A protein surface that mixes greasy patches with charged side chains sets a binder two jobs at once: cover the nonpolar parts, and offer a partner to each polar group it takes away from water. Here that surface belongs to a bacterial ParB/Sulfiredoxin domain-containing protein, and the design is an 82-residue minibinder.

The target sequence: MLKLIEITKIRPNNWFINREKLDKVRKALERGTELPPVLVTEIDAELALIDGHSRAFAAFERGETHVLAEILDIDKIEGSRALYEHIHREGSNIGVNTIADLASRIVEPDEHRRLWIGYCESWLDENEREQLRASEKARNTS

The starting binder: SYKEANYLIAFFYFQLALATTDKDKAKEYKKLAREALKASKNNEPFDAPEGLEERLALFPDDNPPFSYHVYSDEELEELLDQ

Structure prediction before any mutation:
Amino acid sequence: MLKLIEITKIRPNNWFINREKLDKVRKALERGTELPPVLVTEIDAELALIDGHSRAFAAFERGETHVLAEILDIDKIEGSRALYEHIHREGSNIGVNTIADLASRIVEPDEHRRLWIGYCESWLDENEREQLRASEKARNTS
Amino acid sequence: SYKEANYLIAFFYFQLALATTDKDKAKEYKKLAREALKASKNNEPFDAPEGLEERLALFPDDNPPFSYHVYSDEELEELLDQ
């Protein structure tokens, strides 16, 4: 479903912006390049941004109030739903609740890889290990 | 592989077709999306218009483990025919 959505109502699901990507988006907007809609899903009755953080932030810093979004069912989105839900819920604990909050989180590409990609990969590995431990514990308690 | 890269190009043009208010541009974007999807299915290079690399650099986010394969090839073909 394609919808024009207030930027203030979209929760980030990526806690960092790659500065090089943001600079490319800024240049594209200056040239009038048409951009695809951002992708959002619903988590806990709130809109979570799945893709397009640099586009949404660039629109925000230009003074735009709305962004064109495609709303997707989270069950159609390949990847770990548990991770998307974790990031959504953890945002308040780390002060990332709105697109505007990303202004202090624009980082170099190598920092983005380490801070964000590394975080997500580590979380997924630990979540998988916890599932295995819980399964072993359940078998051993009878 | 050409399959994965060209699917992303097809999805990109499909999304542009949805976003544009210019009927002639929407028609051209759908044509390019169909051509890219065909190249994807055949695992062949896509002969991209000038400037595609610049536009693709805006897409996707670096957000694992997200995949842009949100529609099957058949679903995307059906959406393009609407």

All structures and binding effects here are computed rather than measured, so they may be mistaken. Each round changes the best binder so far, called the parent, and is compared with it. Residues belong to the binder unless marked as the target's.

Is A19->N/P65->L expected to raise or lower affinity?

Prediction: Lower it. In the parent, A19 on the first helix grazes target L35, P37 and L68, while loop residue P65 rests on target L124. The variant cannot be placed reliably on the target, so its contacts are unknown and neither change can be singled out.

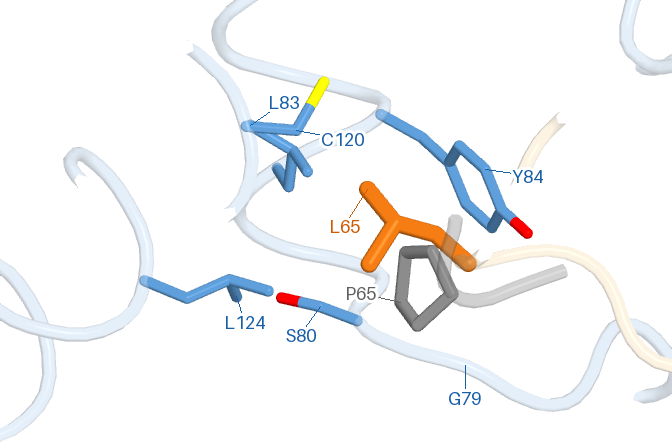
P65->L near target L83, Y84, C120 and L124, with the old side chain gray, the new one orange and target residues blue. Dashes in these pictures mark polar contacts in a single prediction; the description keeps to bonds found in a majority of the models.

Does V70->D strengthen the binder's modelled hold on the target?

Prediction: No, binding gets much weaker. Loop residue V70 lightly touches target L72 and K76. The aspartate variant has no dependable pose, but a carboxylate is plausibly a poor neighbor for that leucine, even with a lysine nearby.

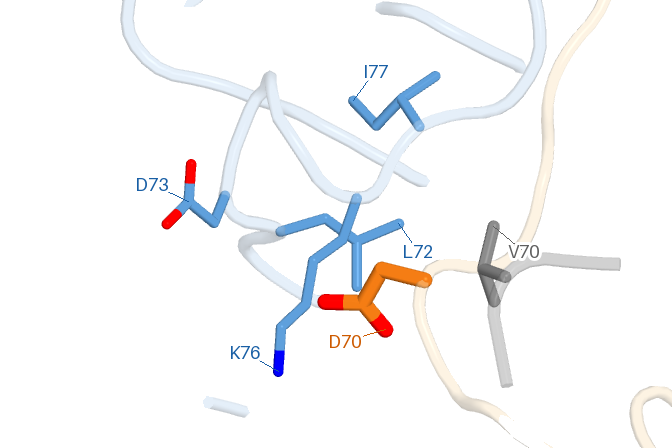
V70->D with target L72, D73, K76 and I77.

Is predicted binding preserved, improved or reduced after Q15->P/D61->Q?

Prediction: Greatly reduced. Q15 lies against target P36 and P37 and hydrogen-bonds to target E70. D61 nestles against target D51 and G52, hydrogen-bonding to the backbone of target G52 and H53. No trustworthy pose emerges for the variant. Proline may disrupt the first helix, and glutamine may fit poorly where the shorter aspartate sits.

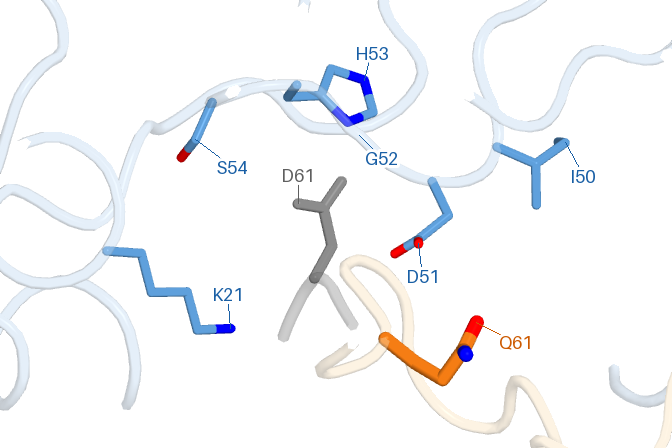
D61->Q with target D51, G52, H53 and S54.

Suppose L18->R is introduced. Is binding predicted to drop?

Prediction: No, it rises. On the first helix, L18 only brushes target L2 and E70. Arginine lies against that leucine and forms a salt bridge with the glutamate, so its greasy stem and charged tip appear to suit both neighbors. Although L58 loses contact with target A28 and L35, this design becomes the parent.

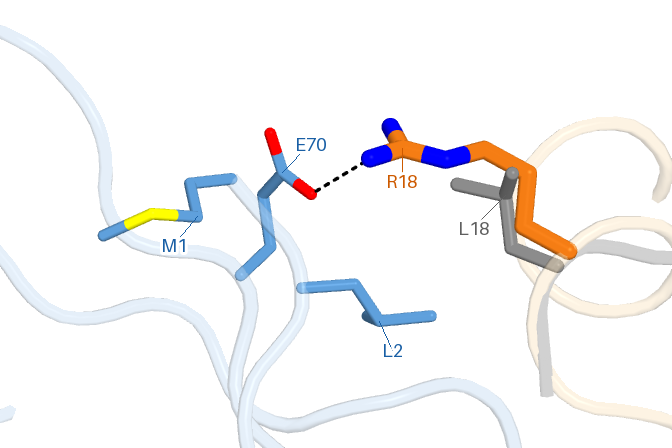
L18->R with target M1, L2 and E70.

Can K25->E/D61->Y be expected to help the binder engage the target?

Prediction: No, it is highly detrimental. K25, on the second helix, forms a salt bridge with target E34, and glutamate replaces that pairing with two neighboring negative charges. Y61 gives up the aspartate's hydrogen bonds to the backbone of target G52, H53 and S54, and only skims target K21 and D51. Either loss could explain the result.

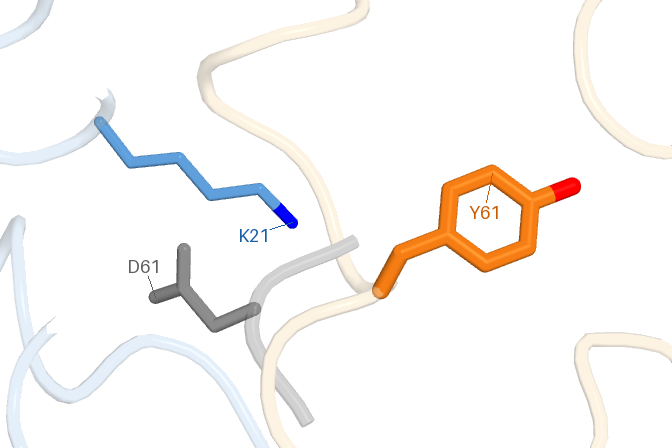
D61->Y near target K21, with the old binder laid onto the new pose.

Is R18->P expected to enhance affinity or reduce it?

Prediction: Reduce it sharply. The salt bridge to target E70 disappears, and proline hardly reaches target L2. Proline also lacks the backbone NH that a helix relies on, and local distortion may explain why nearby T20 loses its hydrogen bond to target E34.

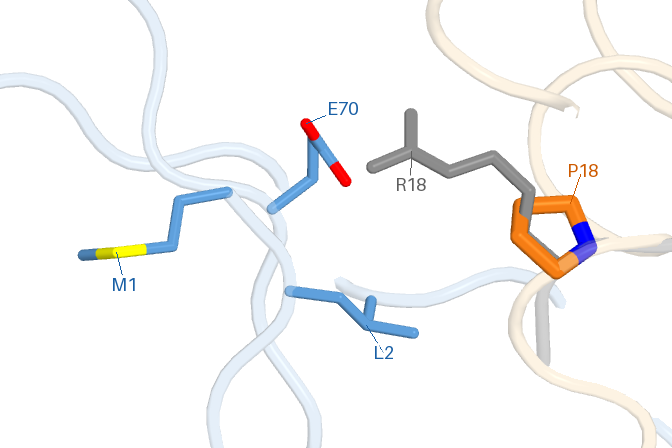
R18->P with target M1, L2 and E70.

Does Y68->E tighten the computed grip on the target?

Prediction: No, binding weakens. Loop residue Y68 covers target L39 and D51 and hydrogen-bonds to the latter. Glutamate makes only a glancing contact with target G79, while P65 leaves target L124 and F66 leaves target I77. A negative charge is probably unwelcome near target D51.

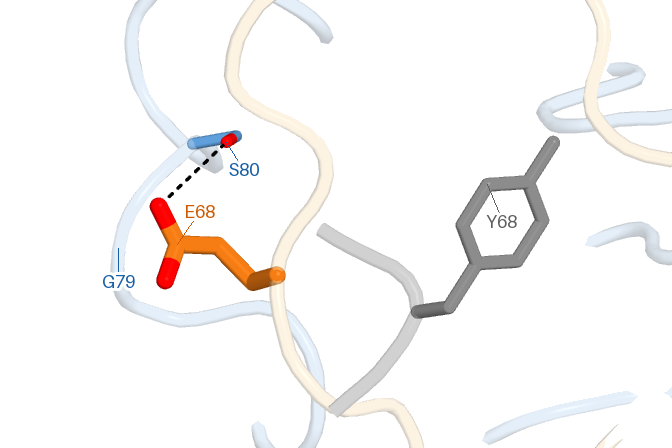
Y68->E near target G79 and S80, with the old binder laid onto the new pose.

After L58->I/P65->Y, is modelled binding preserved, improved or reduced?

Prediction: Improved. On the third helix, I58 touches target K24 and V25 just as leucine does. Y65 trades proline's contact with target L124 for target L83, Y84 and C120, and D62 gains a salt bridge with target K21. A broad ring on that largely nonpolar patch is an appealing explanation, though neither change is tested alone. Both are carried forward.

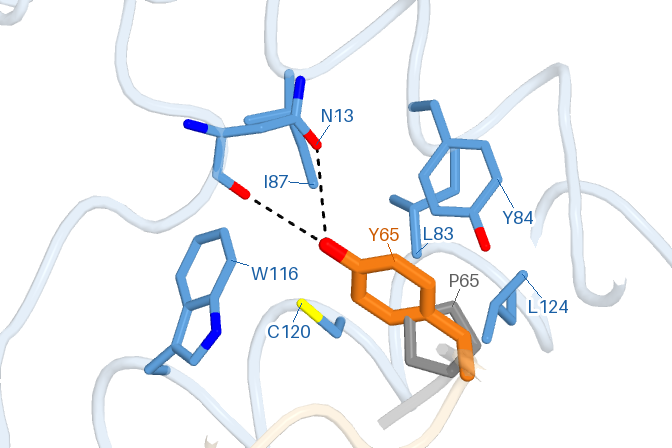
P65->Y with target L83, Y84, C120 and L124.

Suppose the parent takes F59->I/P60->R. Is binding predicted to fall?

Prediction: No, it stays about level. I59 keeps phenylalanine's contacts with target P36 and R55. Position 60 hydrogen-bonds to target K21 through its backbone, which arginine can do as well as proline. Elsewhere, A57 gains a hydrogen bond to target K21 and Q15 loses its bond to target E70. The parent is kept.

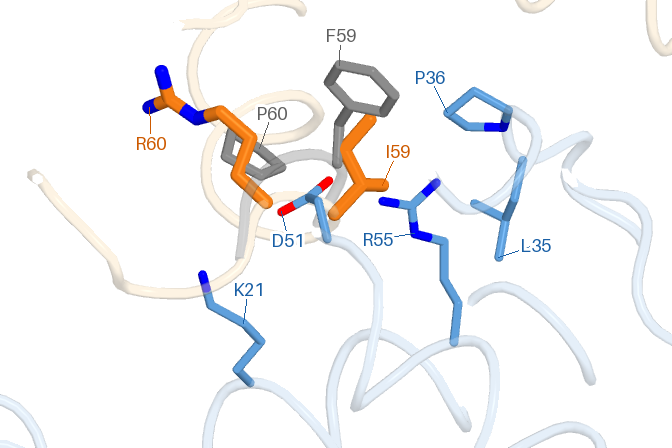
F59->I/P60->R with target K21, P36 and R55.

Can E54->M/V70->Q be counted as a benefit to predicted binding?

Prediction: No, it does substantial harm. Methionine removes the salt bridge between E54, on the third helix, and target R31, and finds no lasting contact of its own. Q70 still leans on target L72, as valine does. The cost could come from the lost charge pair, from a more polar side chain against that leucine, or from both.

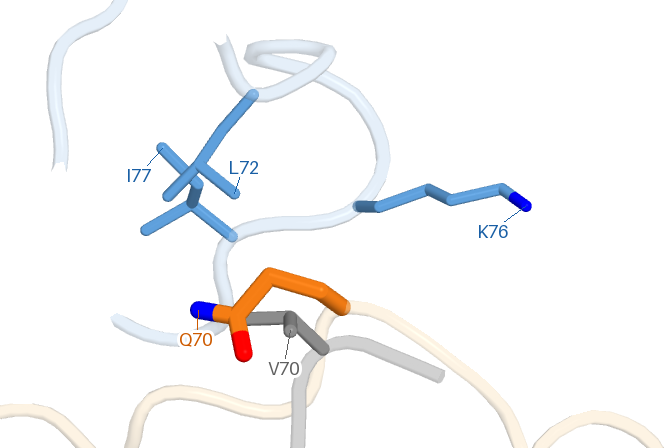
V70->Q with target L72, K76 and I77.

Should H69->G be expected to increase or decrease affinity?

Prediction: Decrease it. Histidine and glycine both make only faint contact with target E78, so the contacts do not explain the drop. Glycine may make this loop more flexible and costlier to hold in place.

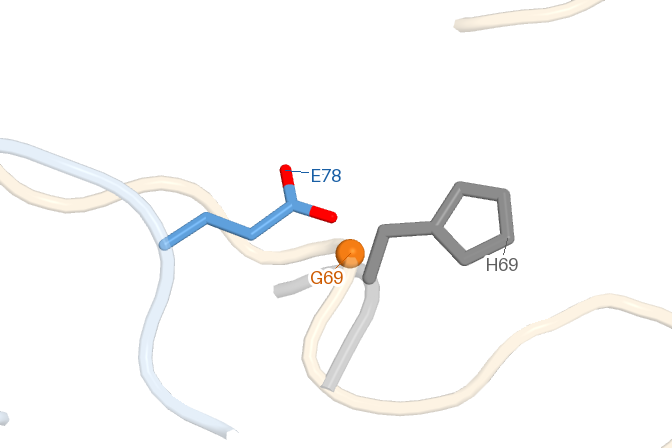
H69->G beside target E78.

Does Q15->R/D61->N give the binder a stronger predicted hold?

Prediction: No, a far weaker one. R15 gains a salt bridge with target D51, but loses glutamine's hydrogen bond to target E70 and sits near the positive target R55. N61, though close to aspartate in size, loses the hydrogen bonds to target G52 and H53, suggesting that charge matters there. F11 also slips off target L39, and I58 off target K24 and V25. Either change could be responsible.

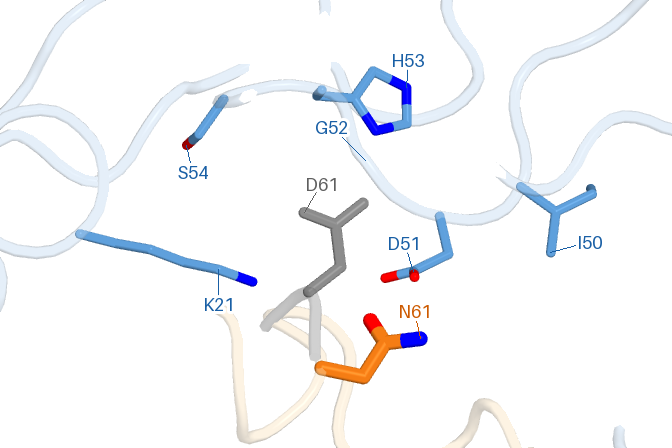
D61->N with target K21, D51, G52 and H53.

Does N63->T/D73->E leave computed binding preserved, improved or reduced?

Prediction: Roughly preserved. In this parent, loop residue N63 only grazes target N14 and W116, and threonine still grazes the former. Position 73, on the fourth helix, has no stable target contact with either acid. Little changes at the interface, and the parent stays.

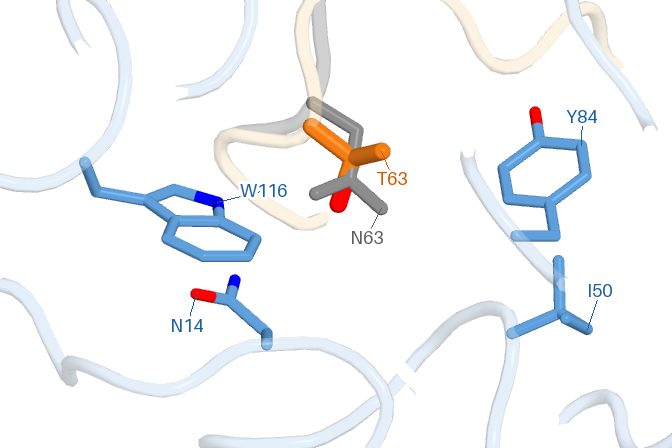
N63->T with target N14, I50, Y84 and W116.

Assume F59->M/P64->S is made. Is binding predicted to drop?

Prediction: Yes, it drops. M59 keeps the backbone hydrogen bond to target R55 but loses the ring's packing against target P36 and R55. P64 sits on target I117, which serine scarcely reaches. Both loop changes thin out the packing, so both may contribute.

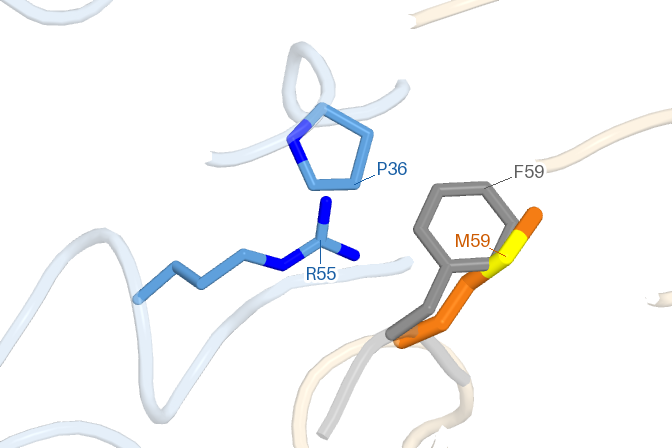
F59->M with target P36 and R55.

Can Y68->D be regarded as good for modelled binding?

Prediction: No, it is detrimental. Aspartate loses tyrosine's contacts with target L39 and D51 and settles on nothing else, while F66 shifts from target I77 to target D51. Both acids have now fared worse here, consistent with repulsion from an acidic part of the target.

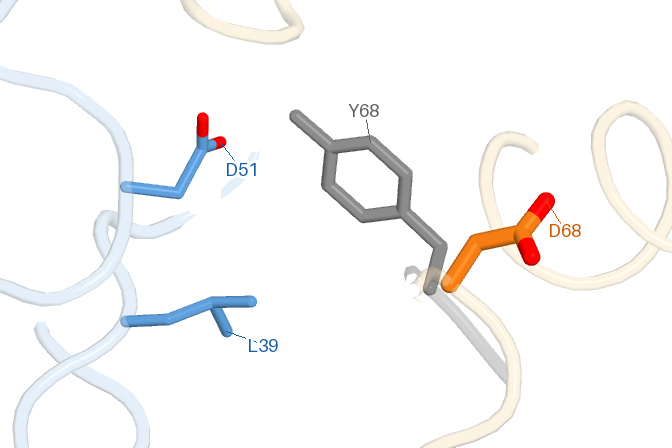
Y68->D with target L39 and D51.

Is R18->Q/P64->R expected to add affinity or take it away?

Prediction: Take it away. Q18 still lies on target L2, but a neutral hydrogen bond replaces the salt bridge to target E70. R64 abandons proline's contact with target I117 without finding a steady partner. Either could account for the decline.

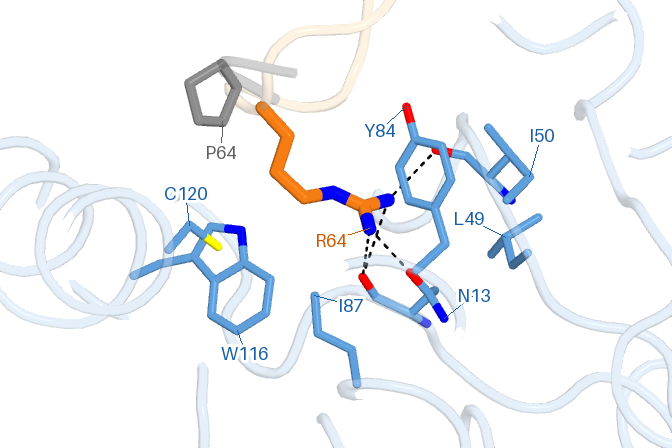
P64->R with target I50, Y84, W116 and C120.

Does A19->S/Y71->T strengthen the modelled interaction?

Prediction: No, it becomes much weaker. A19 rests on target P37 in this parent, whereas serine only brushes target L2 and L68. In the loop, threonine loses Y71's hydrogen bond to target E70, presumably for lack of reach. The salt bridge from E75 to target K76 goes too. The two changes' shares cannot be separated.

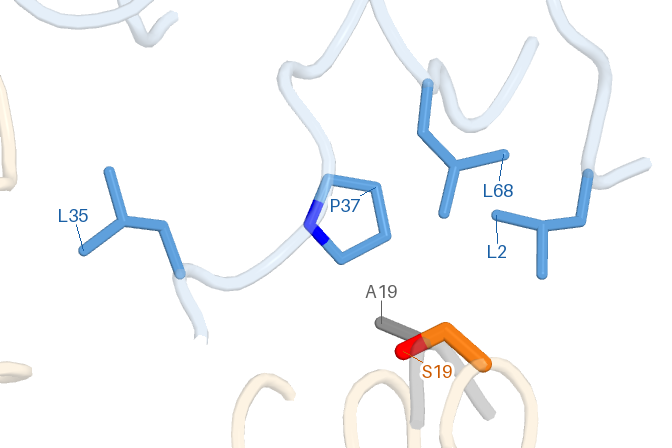
A19->S with target L2, L35, P37 and L68.

Following Y65->H/Y68->A, is predicted binding preserved, improved or reduced?

Prediction: Improved. H65 keeps tyrosine's contacts with target L83, Y84 and C120, and adds packing and a backbone hydrogen bond to target S80. A68 gives up target L39 and D51. Nearby, N63 gains hydrogen bonds to target N14 and W116 and P64 reaches target C120, though D62 loses target N18 and F66 loses target I77. The loop may settle better with a small, uncharged residue at 68, or histidine may outweigh a loss there. Both changes are kept.

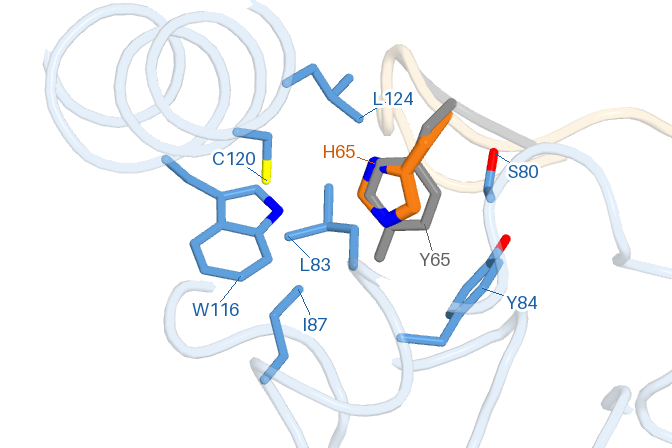
Y65->H with target S80, L83, Y84 and C120.

That design is the best overall. It carries L18->R/L58->I/P65->H/Y68->A and is predicted to bind far better than the starting binder, with a confidently modelled interface.

Its sequence: SYKEANYLIAFFYFQLARATTDKDKAKEYKKLAREALKASKNNEPFDAPEGLEERLAIFPDDNPHFSAHVYSDEELEELLDQ

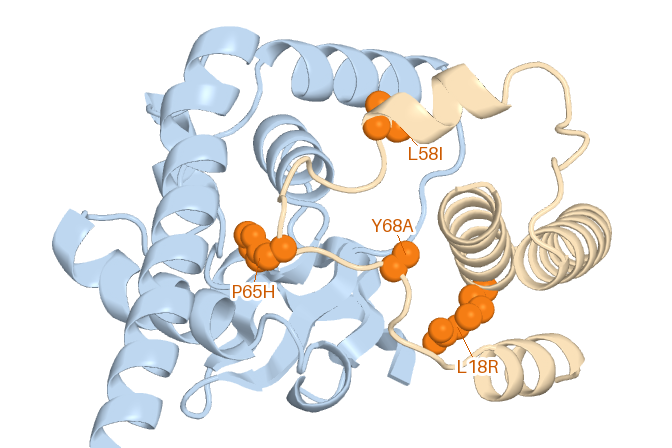
The final complex, with the target pale blue, the binder pale orange and side chains that differ from the start as orange spheres.

So what does this target want? On the first helix, the predictions favor a long, positive side chain at 18, where arginine serves both target L2 and E70. It is the only gain traced to a single change. Around it, F11, F12, Q15, L16 and A19 cover the target's nonpolar L35, P36, P37 and L39, while T20, K25 and Y29 supply polar partners for target E34. On the third helix, a branched nonpolar residue at 58 meets target K24 and V25.

In the long loop, the predictions favor aspartate at 61, against the backbone of target G52 and H53. Every replacement fares far worse, though always alongside another change. They also favor phenylalanine or isoleucine at 59, proline at 64, and an aromatic ring at 65 facing target L83, Y84 and C120. F66 covers target L39 and I50, V70 meets target L72, and Y71 reaches target E70. Positions 60, 63 and 73 appear to tolerate the substitutions tried, and tyrosine at 68 is dispensable, at least alongside H65.

The clearest things to avoid, each predicted to weaken binding by itself, are proline at 18, an acid at 68, glycine at 69 and aspartate at 70. The paired changes add a more tentative warning against polar residues at 19 and against a negative charge facing target E34.